# Substitutions in a nanobody against an Actinobacillus phage tail protein

The starting design was a 116-residue nanobody (VHH), modelled with all three CDR loops and part of its framework resting on a phage tail protein from Actinobacillus.

Target sequence: MALKTLPWCPQPGYTVEEEPRRKVLNYGNGYQQRIEDGINTLLRKYSVTYKIKNNESAQFRSFMKEHGGVRAFYFKDVALGGELVKVVCTKFPRQAGKTYTIFTCEFEEVV

Starting nanobody: QVQLQESGGGLVQAGGSLRLSCVASGRTISDDMSVWFRQAPGKERKFVAAIRDGVTAYAESVKGRFTISRDNAKNTVHLQMNSLKPEDTAVYYCHSQPYIGYDEYWGKGTQVTVSS

The predicted pose of the binder on its target:
């Protein structure tokens, strides 16, 4: 089944962090070993703000709930020239306002 | 038909200033994210600045030198470029992304050349 693309446009200036993919091997003495995981060693993490009109906030929430933090969707990353990035949304807290609801979303790139 | 038309490019000495304009027709852009990109010869197109609903963002390489603004009454986006450097030489593109949906709009670009 084809992945959906998030149709709302974010506020500009969102934060992008890049983290190496790795496995963490835990030994019983508390020692940890980290190894490279997979072919793509860098994953992006986004903290993205969406200013959503109140009459659409339920649709926005439904989009995020439908994906349940595990089903990926495409995010259009304007800072990368409009590249579609496959992500999961791990958090989407909201603050309701008079006209708009502000969603502060955390996205993690997946392969 | 939606069109974005850039103007204001040209040749300028290092340290100089230019002001780019992008006039939109065929749709109102007041709810869009308006973006400037630039592309140097042989390079990937790169983000320069964006504006939406009064919130702005800039590429690190242009912070403090460039200012994006939008005049919604004229359906026009501007990029004020100060303290220009040879590294700013590129074709500058106007881009508009609607509040919701999958449409994207691009201008044809305007050349900016900064000589040392």

Numbering runs sequentially along each chain and follows no antibody scheme. Every structure here, like every gain, loss or unchanged result, was estimated by computation rather than measured.

The binder's CDR3 lay along the target's N-terminal loop, with Tyr99 and Gly101 forming main-chain hydrogen bonds to target Cys9 and Pro7. CDR2 gathered around target Pro12, while binder Met33, Val35, Phe37 and Phe47 covered the target loop from Val78 to Gly81. Binder Asp31, Asp53 and Glu104 formed salt bridges with target Lys53, Lys51 and Lys76, respectively.

Each round was built on and compared with the reference, meaning the best design up to that point.

## Round 1: I100R

I100R, in CDR3, gave a predicted gain and became part of the reference. Isoleucine had rested against target Pro7 and Trp8. Arginine preserved that packing and added a salt bridge to target Glu56 and a hydrogen bond to Gln59. Its long aliphatic stem probably stood in for isoleucine while the charged tip reached polar partners.

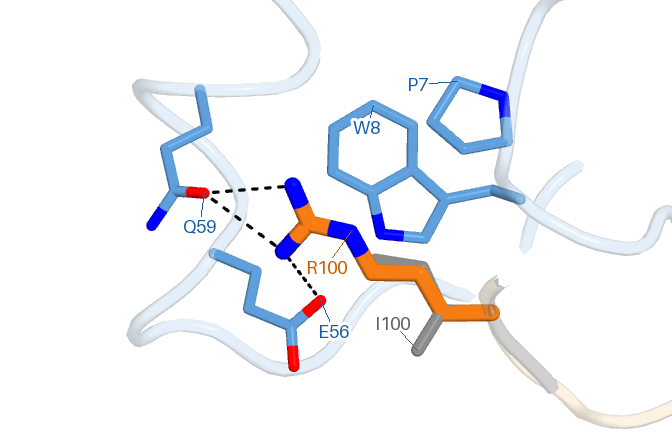
I100R, with the old side chain in gray, the new one in orange, and target Pro7, Trp8, Glu56 and Gln59 in blue. Only one of the repeated predictions is pictured each time, with dashes for its possible hydrogen bonds; the description keeps to bonds found in a majority of the models.

## Round 2: P98G

P98G was predicted to diminish binding and was dropped. Both proline and glycine only grazed target Cys9, so the contacts did not explain the loss. Proline restricts the backbone and may have helped hold CDR3 in shape.

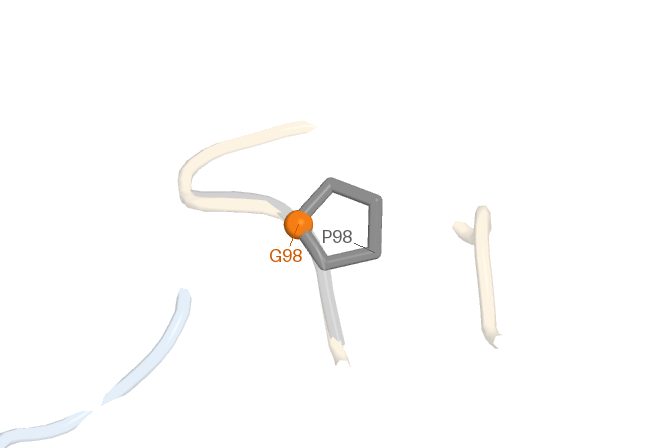
P98G, with no target residue near enough to be drawn.

## Round 3: R100Y and G101S

Together, R100Y and G101S were expected to hurt, and neither was kept. The new tyrosine still met target Pro7, Trp8 and Gln59 but could not form the salt bridge to Glu56. Serine retained the main-chain bond to target Pro7. The missing charge, the added side chain at position 101, or both could have been responsible.

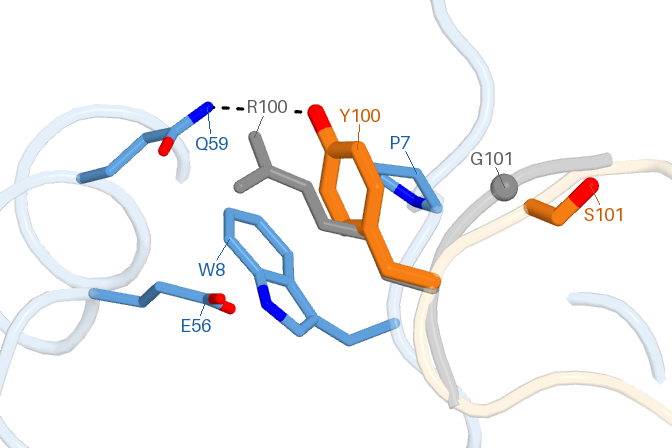
R100Y and G101S beside target Pro7, Trp8, Glu56 and Gln59.

## Round 4: Q97M

Q97M left predicted binding about the same, so the reference stood. In CDR3, glutamine had contacted target Cys9, and methionine extended to Lys76 and Val78 as well. Elsewhere, binder Met33 and Val35 gained contacts while Ala50 eased off target Pro12. The broader packing brought no evident advantage.

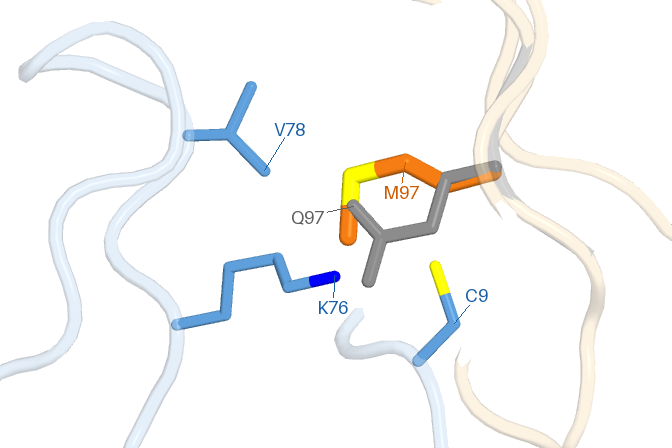
Q97M with target Cys9, Lys76 and Val78.

## Round 5: M33I

The CDR1 substitution M33I was predicted to be neutral and was not adopted. Isoleucine held on to target Cys9, Pro12 and Val78 but lost Pro10, and nearby packing rearranged. The site appeared to tolerate either hydrophobic shape.

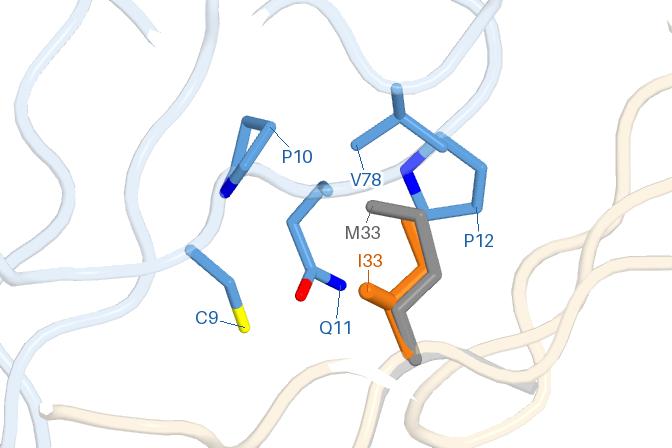
M33I among target Cys9, Pro10, Gln11, Pro12 and Val78.

## Round 6: R100K and G101Y

Pairing R100K with G101Y produced a predicted loss, leaving the reference unchanged. Lysine maintained the packing on target Pro7 and Trp8 and the salt bridge to Glu56, but lacked the hydrogen bond to Gln59. Binder Tyr101 kept the main-chain bond to Pro7 and found no new partner for its ring. Preserving the positive charge was not enough in this pair.

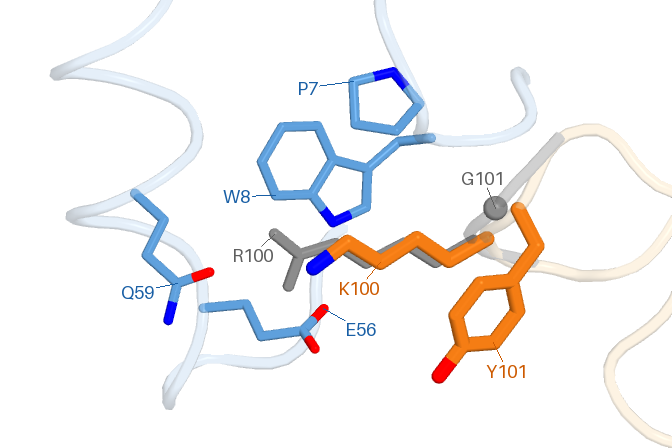
R100K and G101Y near target Pro7, Trp8, Glu56 and Gln59.

## Round 7: I51S and G101A

I51S with G101A brought a large predicted loss and was discarded. Binder position 51, in CDR2, scarcely reached target Pro12 before or after, and Ala101 still bonded to target Pro7. Framework Phe47, however, came away from target Ala79. This isoleucine usually faces a nanobody's core, so serine may have loosened the fold, although its effect could not be separated from the alanine's.

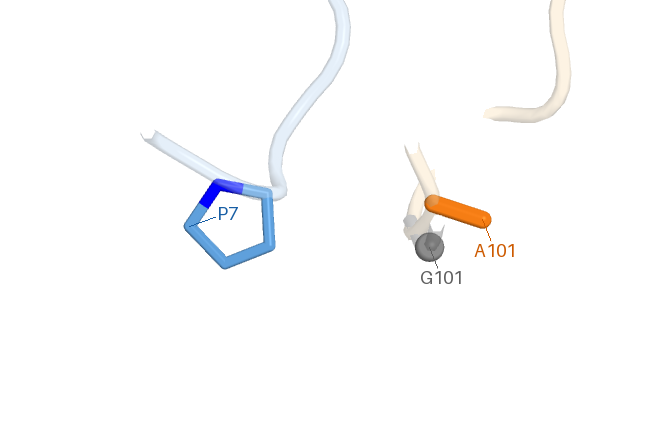
G101A next to target Pro7.

## Round 8: D53K

D53K, in CDR2, was predicted to diminish binding sharply and was rejected. Aspartate had formed a salt bridge with target Lys51, whereas lysine found no stable partner. The nanobody shifted on the target, and its Met33 lost contact with target Val78. Repulsion between the new lysine and target Lys51 was a likely cause.

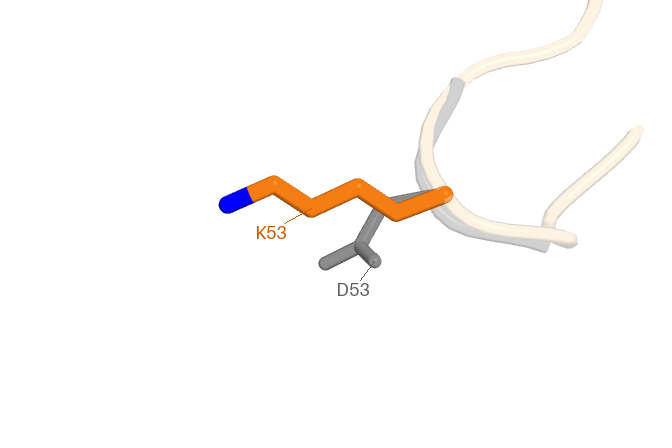
D53K, with the old binder laid onto the new pose and no target residue close enough to be drawn.

## Round 9: A57S and R100Y

A57S and R100Y together made little predicted difference and were not carried forward. In CDR2, serine lay against target Pro12 as alanine had. The tyrosine covered target Pro7 and Trp8 without arginine's bonds to Glu56 and Gln59. This tolerance cast suspicion on G101S in round 3, though A57S might have compensated here.

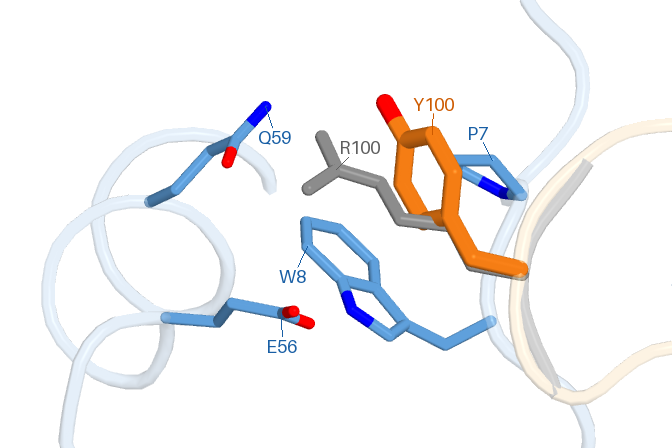
R100Y with target Pro7, Trp8, Glu56 and Gln59.

## Round 10: E104L

E104L was predicted to boost binding and joined I100R in the reference. Despite its salt bridge in the starting design, CDR3 Glu104 by now only brushed target Lys76. Leucine settled against target Gly82, and binder Phe37 and His95 gained contacts with Ala79 and Gly81 on the same target loop. Binder Met33 traded target Cys9 for Gln11, Gln97 loosened from Cys9, and Tyr102 lost its hydrogen bond to target Thr5. A nonpolar side chain may have fitted beside the Gly82 loop better than a poorly paired charge.

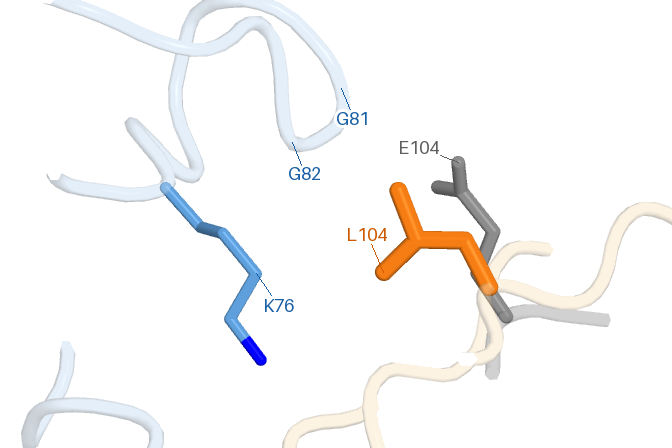
E104L beside target Lys76, Gly81 and Gly82.

## Round 11: A50N

A50N was expected to hurt severely and was set aside. Alanine, at the start of CDR2, had only skimmed target Pro12. Asparagine pressed against it, and binder Met33 regained target Cys9. The extra contact probably came at the cost of crowding, or of burying an amide with no hydrogen bond to the target.

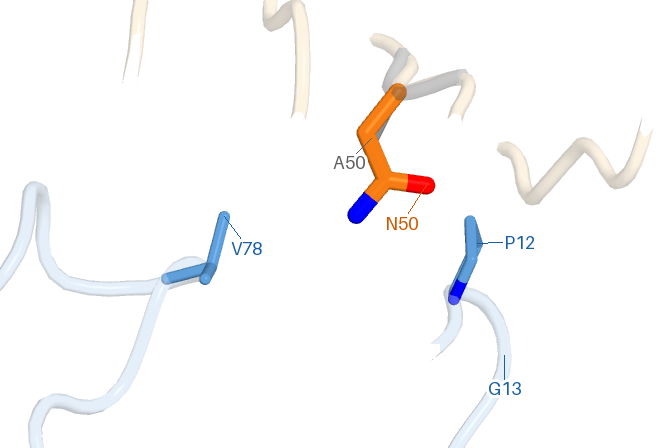
A50N with target Pro12, Gly13 and Val78.

## Round 12: Y99P and L104D

Combining Y99P and L104D led to a predicted loss, and the reference held. Proline retained a main-chain bond to target Cys9 but gave up tyrosine's packing on Trp8, Lys53 and Glu56, along with its hydrogen bonds to Glu56 and the Lys53 backbone. The salt bridge from binder Asp31 also disappeared. Asp104 exchanged leucine's contact with target Gly82 for a salt bridge to Lys76. Removal of the ring was a plausible cause, but it was not isolated.

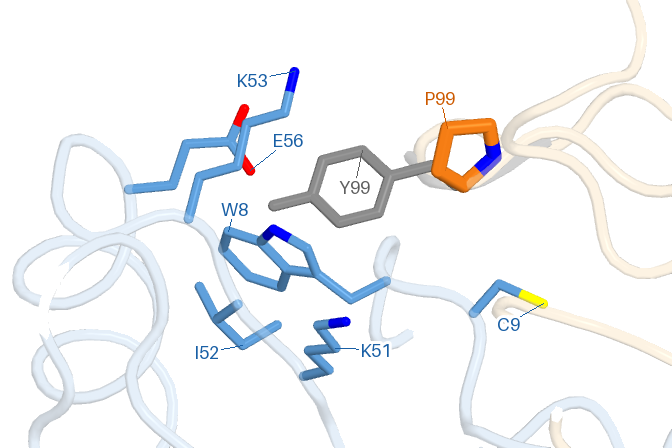
Y99P among target Trp8, Cys9, Lys51, Ile52, Lys53 and Glu56.

## Round 13: Q97M

Q97M, now in a binder carrying Leu104, again had no appreciable predicted effect and was not retained. Glutamine made only glancing contacts here, while methionine packed against target Cys9, Lys76 and Val78. The contacts did not reveal why the closer fit made so little difference.

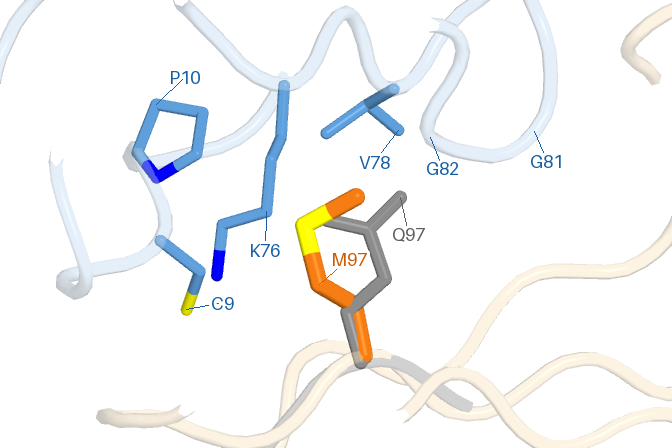
Q97M near target Cys9, Pro10, Lys76, Val78, Gly81 and Gly82.

## Round 14: A57F

For A57F the prediction was a loss, so alanine stayed. Phenylalanine kept the contact with target Pro12 and extended to Gly13. Since serine had been tolerated in round 9, the ring may simply have been too bulky for this part of CDR2.

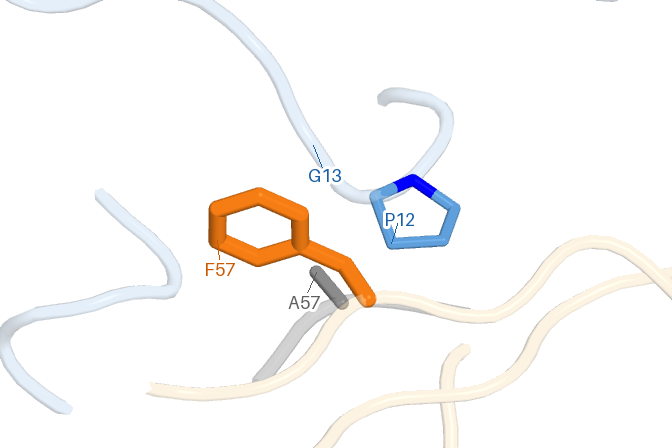
A57F beside target Pro12 and Gly13.

## Round 15: D53E and Y102F

With D53E and Y102F, predicted binding stayed roughly level, and neither was adopted. Glutamate reproduced aspartate's packing and salt bridge with target Lys51. Phenylalanine lay on target Thr5 and Pro7 as tyrosine had, suggesting that the hydroxyl was dispensable.

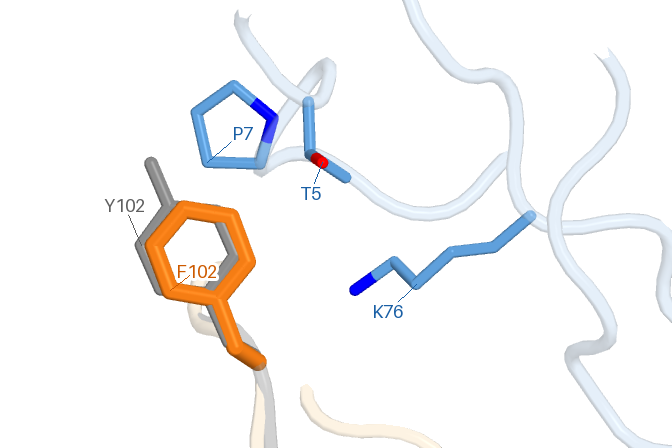
Y102F with target Thr5, Pro7 and Lys76.

## Round 16: Y99K and G101A

Y99K and G101A were predicted to diminish binding greatly and were discarded. Lysine kept only the main-chain bond to target Cys9 and placed a positive charge near target Lys53, which lost its salt bridge to binder Asp31. Ala101 retained a backbone bond to target Lys76 but lost the one to Pro7. CDR2 contacts with target Gln11 and Lys51 also fell away. Repulsion, lost aromatic packing and a disturbed backbone may all have contributed.

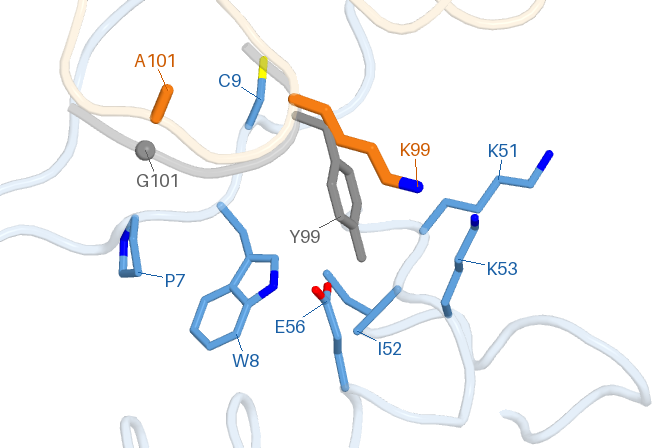
Y99K and G101A among target Pro7, Trp8, Cys9, Lys51, Ile52, Lys53 and Glu56.

## Round 17: D53L and Q97M

D53L together with Q97M was expected to help, and both entered the reference. Leucine gave up the salt bridge to target Lys51 but still packed against that residue and also reached target Tyr100. Methionine again met target Cys9, Lys76 and Val78. Binder Arg52 gained a hydrogen bond to the backbone of target Lys51, and binder Tyr99 contacted target Ile52.

Q97M alone had been neutral on the same reference, which pointed to D53L, either by itself or in concert with methionine. The target lysine's aliphatic stem and the nearby tyrosine ring probably offered leucine a hydrophobic surface.

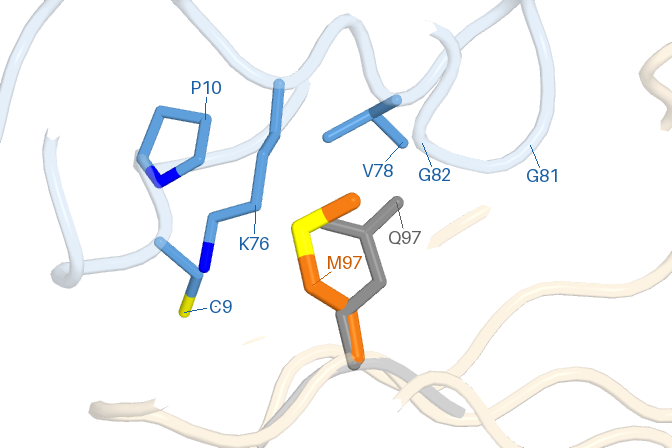
Q97M with target Cys9, Pro10, Lys76, Val78, Gly81 and Gly82.

## The resulting design

The best design carried D53L, Q97M, I100R and E104L. It showed a large predicted gain over the start, and its interface was modelled with confidence.

Final nanobody: QVQLQESGGGLVQAGGSLRLSCVASGRTISDDMSVWFRQAPGKERKFVAAIRLGVTAYAESVKGRFTISRDNAKNTVHLQMNSLKPEDTAVYYCHSMPYRGYDLYWGKGTQVTVSS

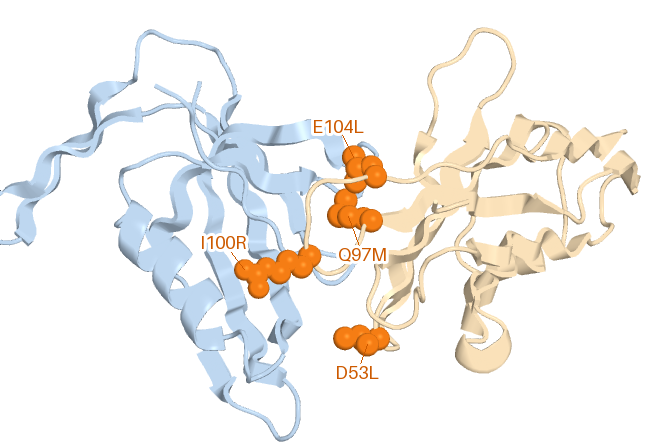
The whole final complex, with the target in pale blue, the binder in pale orange, and the side chains changed from the start as orange spheres.

## What this target wants from a binder

The predictions favored a CDR3 that hydrogen-bonded along the target backbone at Pro7 and Cys9. At its center, the aromatic Tyr99 met target Trp8, Lys53 and Glu56. Arginine was preferred to isoleucine at binder position 100, where it reached target Glu56 and Gln59, although tyrosine was tolerated in one pairing. Either aromatic ring tried at position 102 served against target Thr5 and Pro7.

Around this core, the predictions favored nonpolar packing, even near target lysines: binder Leu104 against target Gly82 and, with Met97 present, binder Leu53 against target Lys51 and Tyr100. Small residues at binder positions 50 and 57 suited target Pro12, while a hydrophobic residue at 33 and the framework phenylalanines covered the target's Val78 loop.

The predictions disfavored Asn50 or Phe57 in the binder, lysine at its position 53, and glycine in place of Pro98. Every variant that replaced binder Ile51, Tyr99 or Gly101 also showed a predicted loss. Those substitutions always came in pairs, so their individual costs remained uncertain, but the results favored leaving those residues in place.